# A nanobody against a mycobacterial antibiotic biosynthesis monooxygenase

Target sequence: MSPTLLHLPILAGQTPETKEFLAELSGPRAQAYAESQRALEVGKEAWFITRSGDDDILVAYLESVDFAVALQRMSASAQPFDRWFKDRLRSCTGLDLDNPPAMSLPELAAYYTES

Starting nanobody: QVQLVESGGGPVEAGGSLRLSCAASGRTFSIGYMAWFRQAPGKEREFLSVLSWDDGSTSIADSVKGRFTMSRDPAKITVYLQMNGLKPEDTAVYYCAALPREYTVGGDHPGWYKDWGQGTQVTVSS

The site on the monooxygenase combined strand residues (Leu5 to Pro9, Ser52, Asp55, Ile57), loop residues including Leu11, Gly94, Leu95 and Pro101 to Ser104, and the helical Thr93. The nanobody engaged it mainly through its third binding loop, CDR3. Both chains are numbered sequentially, without an antibody numbering scheme.

All structures and binding changes here were computed, and none was measured experimentally. Each mutant was compared with the reference, the best design up to that point, and every swap was in the binder.

## CDR3 on the target's strands, and the CDR1 contact

Glu102His, in CDR3, left predicted affinity essentially unchanged. The glutamate had hydrogen-bonded to the target's Ser52, whereas histidine only grazed that residue, His7 and Ile57. The binder's Tyr33 also lost its hydrogen bond to the backbone of target Ser104. Neither bond appeared essential, and the starting design remained the reference.

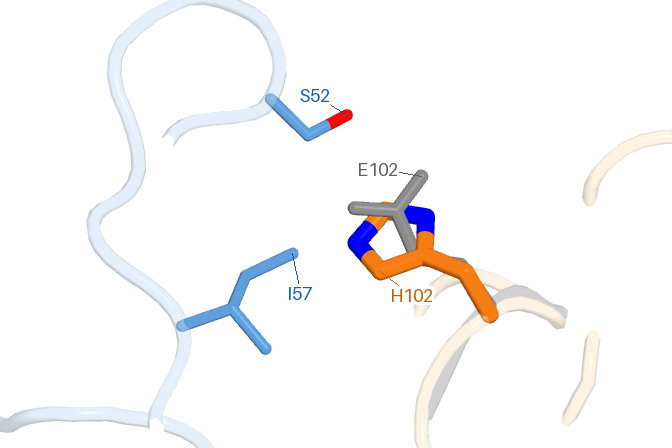
Glu102His beside target Ser52 and Ile57, with the old side chain in gray, the new one in orange and target residues in blue. Here and below, any dashes link polar atoms that lie close in one sampled model; the description keeps to bonds found in a majority of the models.

With Tyr103Arg, predicted affinity fell sharply. The tyrosine had rested against the target's Leu8, Pro9 and Ile57, and the arginine mutant could not be placed with confidence. A flexible, charged side chain was probably a poor substitute for a flat ring on this nonpolar patch.

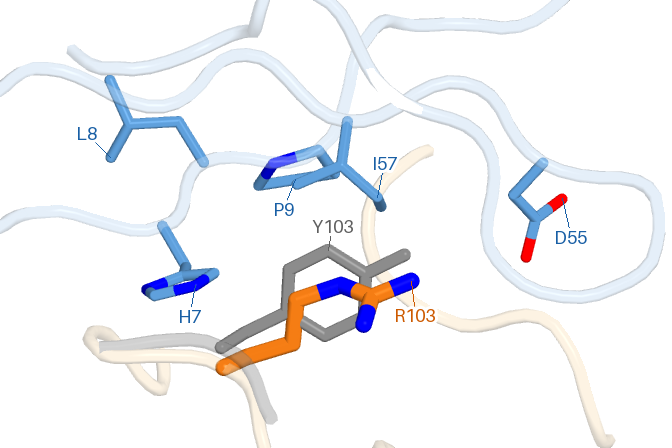
Tyr103Arg with target His7, Leu8, Pro9, Asp55 and Ile57.

Tyr33Val, in CDR1, was predicted to be harmless but was not adopted. Valine made no lasting contact where tyrosine had bonded to the backbone of target Ser104. CDR3 also lost packing against the target's Leu95, Met103 and Pro106, so these contacts seemed dispensable in this design.

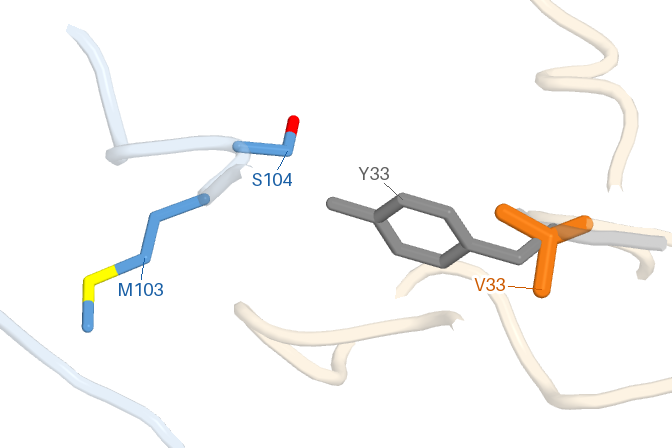
Tyr33Val near target Met103 and Ser104.

Combining Tyr103Lys with Thr104Tyr made predicted binding much weaker, and no reliable pose emerged. The binder's Thr104 had packed against target Leu6, His7 and Pro106, while its backbone hydrogen-bonded to the backbones of His7 and Ser104. A tyrosine might have crowded that close pairing, but the charge introduced at position 103 could have been enough by itself.

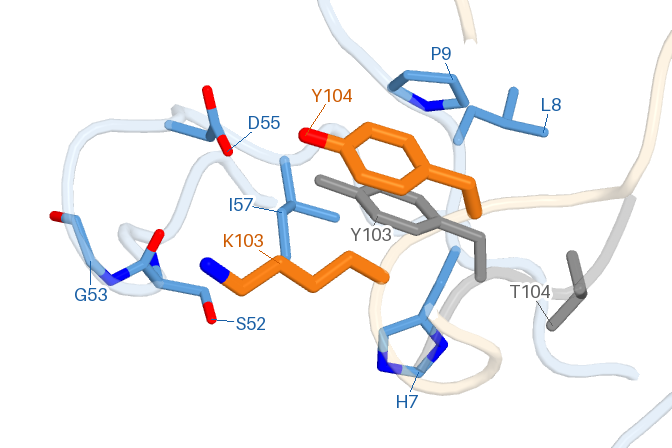
Thr104Tyr and Tyr103Lys laid onto the earlier design's pose, with target His7, Leu8, Pro9 and Ile57 among the residues drawn.

The modelled interface deteriorated severely in a mutant carrying Tyr33Leu, Glu102Asp, Thr104Tyr and Gly106Tyr. Its placement was too uncertain for new contacts to be read. Earlier swaps at positions 33 and 102 had been tolerated, which cast suspicion on the new CDR3 tyrosines: one replaced the closely held threonine, the other a glycine that skimmed target Pro101 and Ala102. Neither was tested alone.

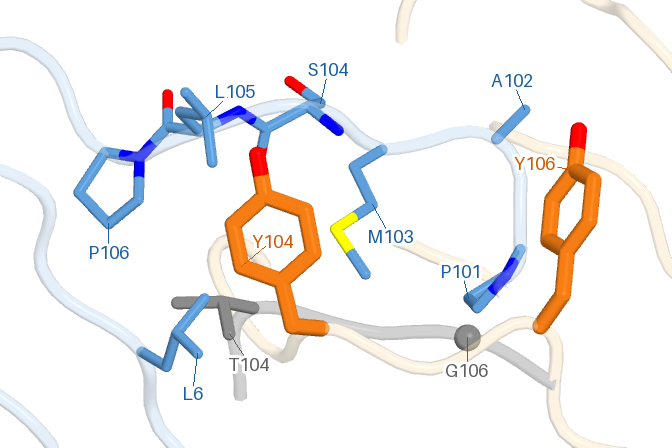
Thr104Tyr and Gly106Tyr with target Leu6 and Pro101 to Pro106.

Tyr103Arg together with Val105Thr was predicted to be very harmful, again without a dependable pose. The binder's Val105 had sat among target Leu8, Pro101 and Met103, nonpolar company for a threonine hydroxyl. Since the arginine alone had caused a similar loss, the threonine's own effect remained unknown.

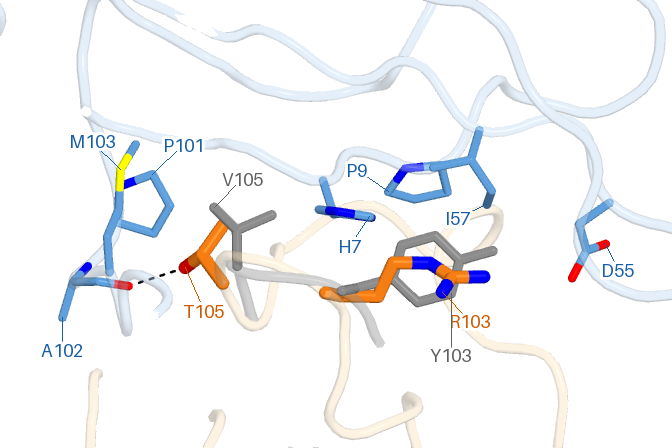
Val105Thr and Tyr103Arg with target residues including Pro9, Ile57, Pro101 and Met103.

Predicted affinity also fell steeply with Tyr103His, which yielded no trustworthy pose. Histidine kept an aromatic ring, but a smaller and more polar one. Taken with the arginine result, this suggested that the target's Leu8, Pro9 and Ile57 needed a broad hydrophobic face.

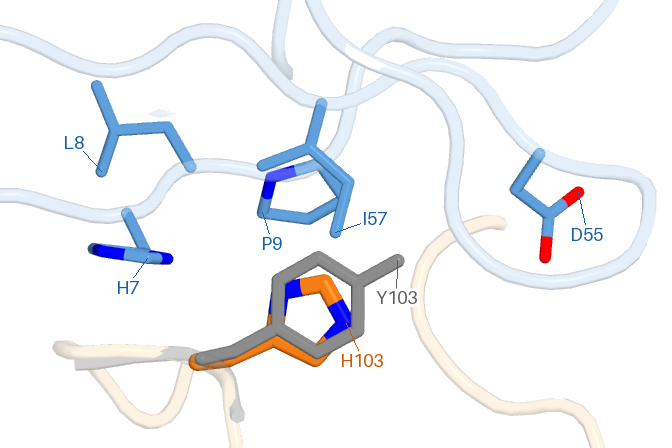
Tyr103His with target His7, Leu8, Pro9, Asp55 and Ile57.

## CDR3 and the target's Pro101 to Ser104 loop

Pro100Ser raised predicted affinity, and this mutant became the reference. Neither residue at this CDR3 position held a steady contact with the target, and the binder's Tyr33 lost its bond to the backbone of target Ser104. The contacts did not explain the gain, although removing a proline may have let the loop settle differently.

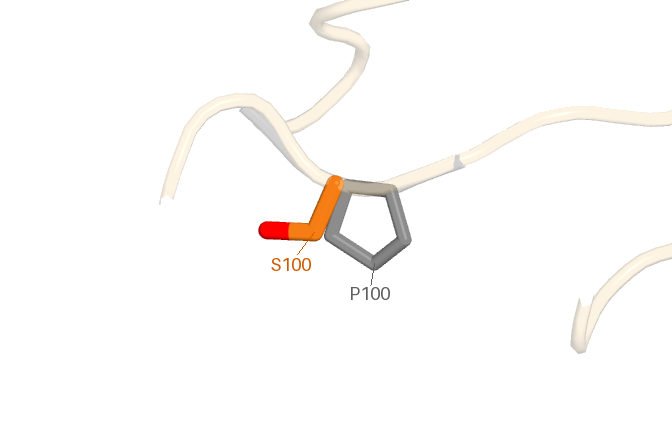
Pro100Ser, with no target residue close enough to be drawn.

Glu102Ile with Gly106Trp made predicted binding stronger, and both swaps were carried forward. Isoleucine traded the hydrogen bond to target Ser52 for packing on His7 and Ile57. Where glycine had hardly reached the target's loop, tryptophan packed on Ala102 and Met103, bonded backbone to backbone with Ala102, and hydrogen-bonded to Ser104.

Nearby, the binder's Tyr33 gained a bond to target Ser104 as the binder's Asp54 lost one. Binder Trp112 exchanged target Leu95 for Pro101, and binder Lys114 added packing on target Asp55. Greater burial of nonpolar surface was a plausible cause of the gain, but the credit could not be divided between the swaps.

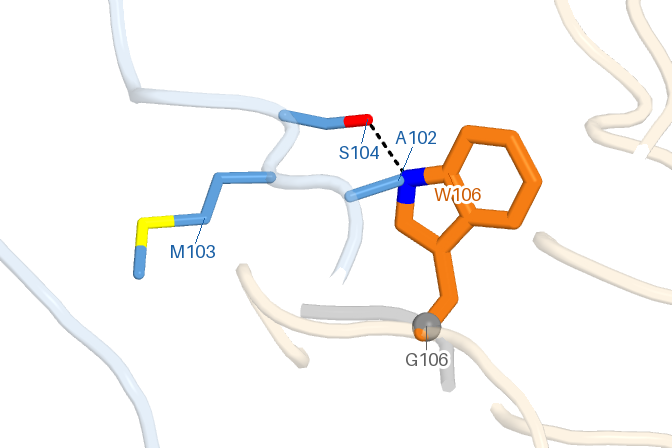
Gly106Trp with target Ala102, Met103 and Ser104.

Ser100Pro paired with Thr104Ser was predicted to be neutral, so the reference stood. The restored proline made no steady contact. Serine at binder position 104 lost the packing on target Pro106 but kept that on Leu6 and His7, along with the hydrogen bonds. The earlier advantage of Ser100 was not evident in this combination.

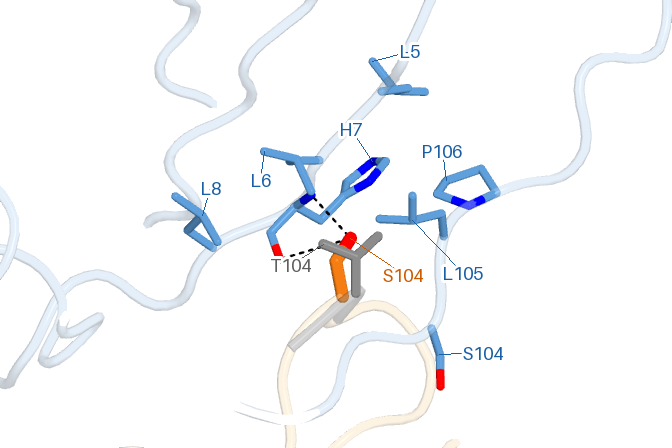
Thr104Ser with target Leu5 to Leu8 and Ser104 to Pro106.

## CDR2 and the flanks of CDR3

The modelled interface improved with Ser52Asn, Leu99Gln, Tyr103Phe and Pro110Leu, which together formed the new reference. In CDR2, Asn52 hydrogen-bonded to target Ser104, where the shorter serine had made no steady contact. Phe103 kept the ring packing on target Leu8, Pro9 and Ile57 and added Asp55, on which binder Lys114 stopped packing, though its salt bridge remained. Gln99 merely brushed target Pro9, and Leu110 had no steady partner. The new hydrogen bond was a reasonable explanation, but no mutant isolated it.

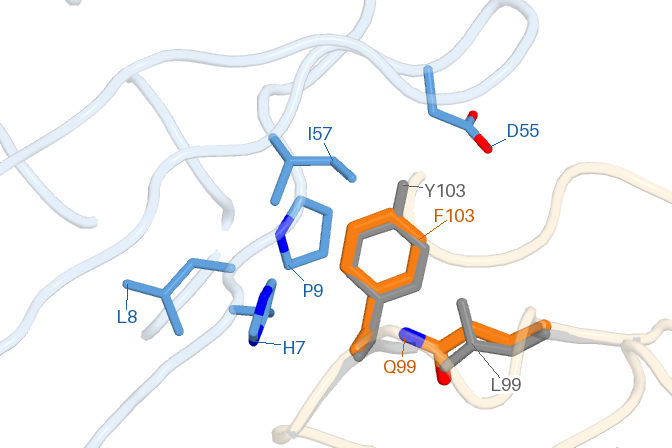
Tyr103Phe and Leu99Gln with target His7, Leu8, Pro9, Asp55 and Ile57.

Tyr33Ser, His109Leu, Gly111Trp and Trp112Met together lowered predicted affinity greatly, and the nanobody took up a different pose. Binder His109 had packed on target Leu11 and Gly94. Binder Trp112 had covered Pro9, Gly94 and Pro101 while hydrogen-bonding to the backbone of Thr93.

In the new pose, Leu109 met target Ala68, Val69 and Gln72, and Met112 lay on Ala68. Ser33 bonded to target Asp66, while Trp111 found no steady partner. Losing the rings at positions 109 and 112 may have released this flank, though the bulk added at 111 could also have contributed.

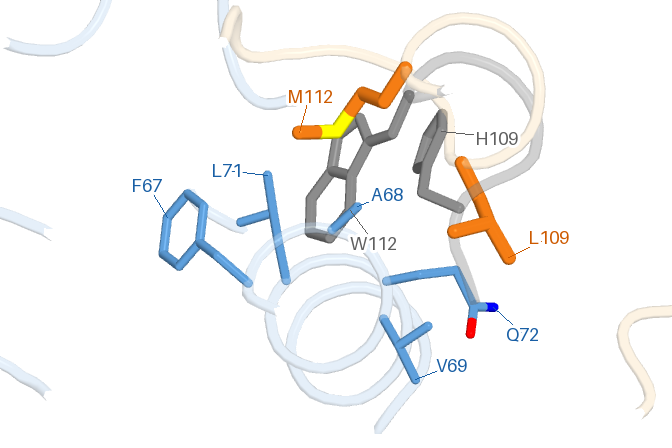
Trp112Met and His109Leu with target Phe67, Ala68, Val69, Leu71 and Gln72, the old binder laid onto the new pose.

Predicted binding was far weaker with Ile102Val, Thr104Val, Trp112Leu and Lys114Arg, and the mutant could not be positioned reliably. The swaps shortened the side chain lying on target Ile57, removed the hydroxyl beside target His7, gave up the tryptophan ring and reshaped the partner of target Asp55. Each looked modest, yet all altered residues in direct contact, and no single cause could be identified.

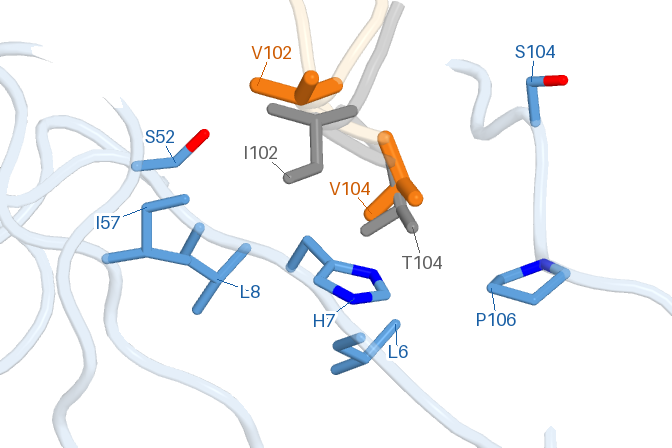
Thr104Val and Ile102Val with target residues including Leu6, His7, Ser52 and Ile57.

## The middle of CDR3

A mutant with Ile102Glu, Phe103Tyr, Trp106Phe and Leu110Pro had lower predicted affinity. Glu102 regained the bond to target Ser52 at the cost of packing on Ile57. Tyr103 no longer packed on target Asp55, and Pro110 made no steady contact. Phe106 preserved the packing and backbone bond at the target's loop but, lacking the indole NH, offered no side-chain hydrogen bond to Ser104. Binder Asn52 lost its bond to that serine too. These losses could account for the decline, although the swaps were not separated.

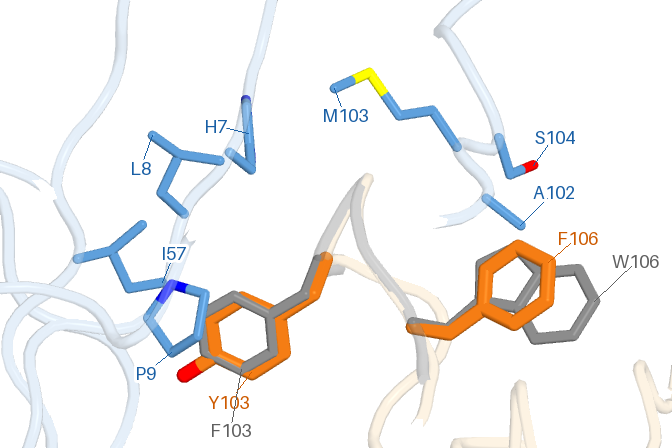
Phe103Tyr and Trp106Phe with target residues including Leu8, Pro9, Ile57, Ala102, Met103 and Ser104.

Gln99His with Phe103Tyr made no appreciable difference to predicted binding, and neither was kept. Histidine touched target Pro9 as lightly as glutamine had. Tyrosine retained the packing on target Leu8, Pro9 and Ile57, so the contact with Asp55 seemed to matter little.

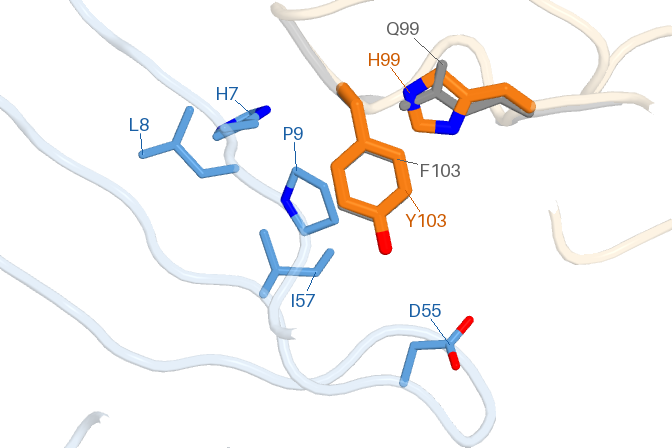
Phe103Tyr and Gln99His with target His7, Leu8, Pro9, Asp55 and Ile57.

The combination of Phe103Leu, Thr104His, Val105Met and Lys114Ala was predicted to be highly damaging. His104 lost the threonine's hydrogen bonds and packed only on target Ser104. Leu103 lay on target His7, Pro9 and Ile57 but left Leu8, while Met105 kept Leu8 and exchanged Pro101 and Met103 for Pro9 and Leu95. Ala114 could not form the salt bridge to target Asp55.

Binder Asn52 and Trp106 also lost their bonds to target Ser104, and the tryptophan came off Met103. Disrupted backbone pairing was a likely contributor, among several simultaneous losses.

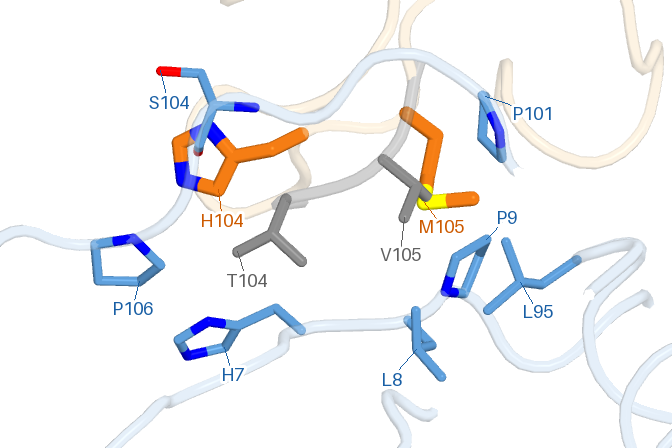
Thr104His and Val105Met with target residues including His7, Leu8, Pro9, Leu95 and Ser104.

Phe103Tyr alone left predicted affinity about level, and the reference kept its phenylalanine. The ring still covered target Leu8, Pro9 and Ile57, giving up only Asp55. The hydroxyl thus appeared unimportant, and the earlier gain that included Tyr103Phe probably came from the accompanying swaps.

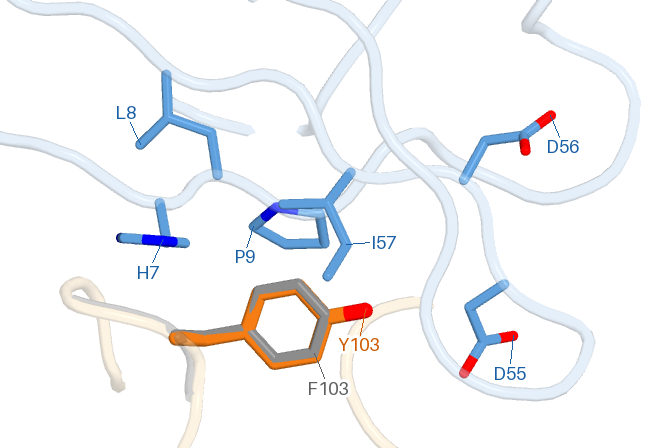
Phe103Tyr with target His7 to Pro9 and Asp55 to Ile57.

Thr104Ser by itself was predicted to be harmless, though it did not displace the reference. The serine kept the hydrogen bonds to target His7 and Ser104 and the packing on Leu6 and His7. Only the contact with target Pro106 disappeared, suggesting that threonine's methyl group added little.

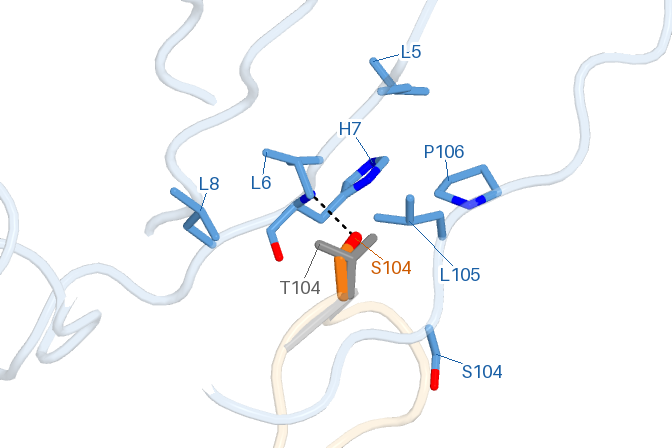
Thr104Ser with target Leu5 to Leu8 and Ser104 to Pro106.

## The interface as a whole

The best design carried Ser52Asn, Leu99Gln, Pro100Ser, Glu102Ile, Tyr103Phe, Gly106Trp and Pro110Leu. Its predicted binding was far stronger than that of the starting nanobody, and its interface was modelled with confidence.

Final nanobody: QVQLVESGGGPVEAGGSLRLSCAASGRTFSIGYMAWFRQAPGKEREFLSVLNWDDGSTSIADSVKGRFTMSRDPAKITVYLQMNGLKPEDTAVYYCAAQSRIFTVWGDHLGWYKDWGQGTQVTVSS

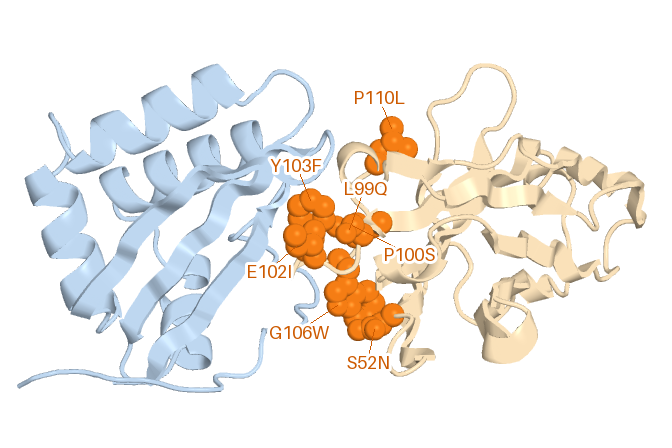
The final complex, with the target in pale blue, the binder in pale orange and side chains that differ from the start as orange spheres.

The predictions favored a CDR3 centered on a large hydrophobic ring at position 103, phenylalanine or tyrosine, over the target's Leu8, Pro9 and Ile57. Next to it they favored a small hydroxyl-bearing residue at 104, threonine or serine, with its backbone paired to target His7 and Ser104. Binder Ile102 on the target's strands, and Trp106 and Asn52 at its loop, belonged to favorable combinations. The binder's Val105, His109 and Trp112 supplied further packing, and Lys114 paired with target Asp55, although none was tested singly.

Arginine and histidine at binder position 103 were the clearest things to avoid. Tyrosine, histidine or valine at 104 and replacements of Trp112 were also associated with large predicted losses, but only alongside other swaps.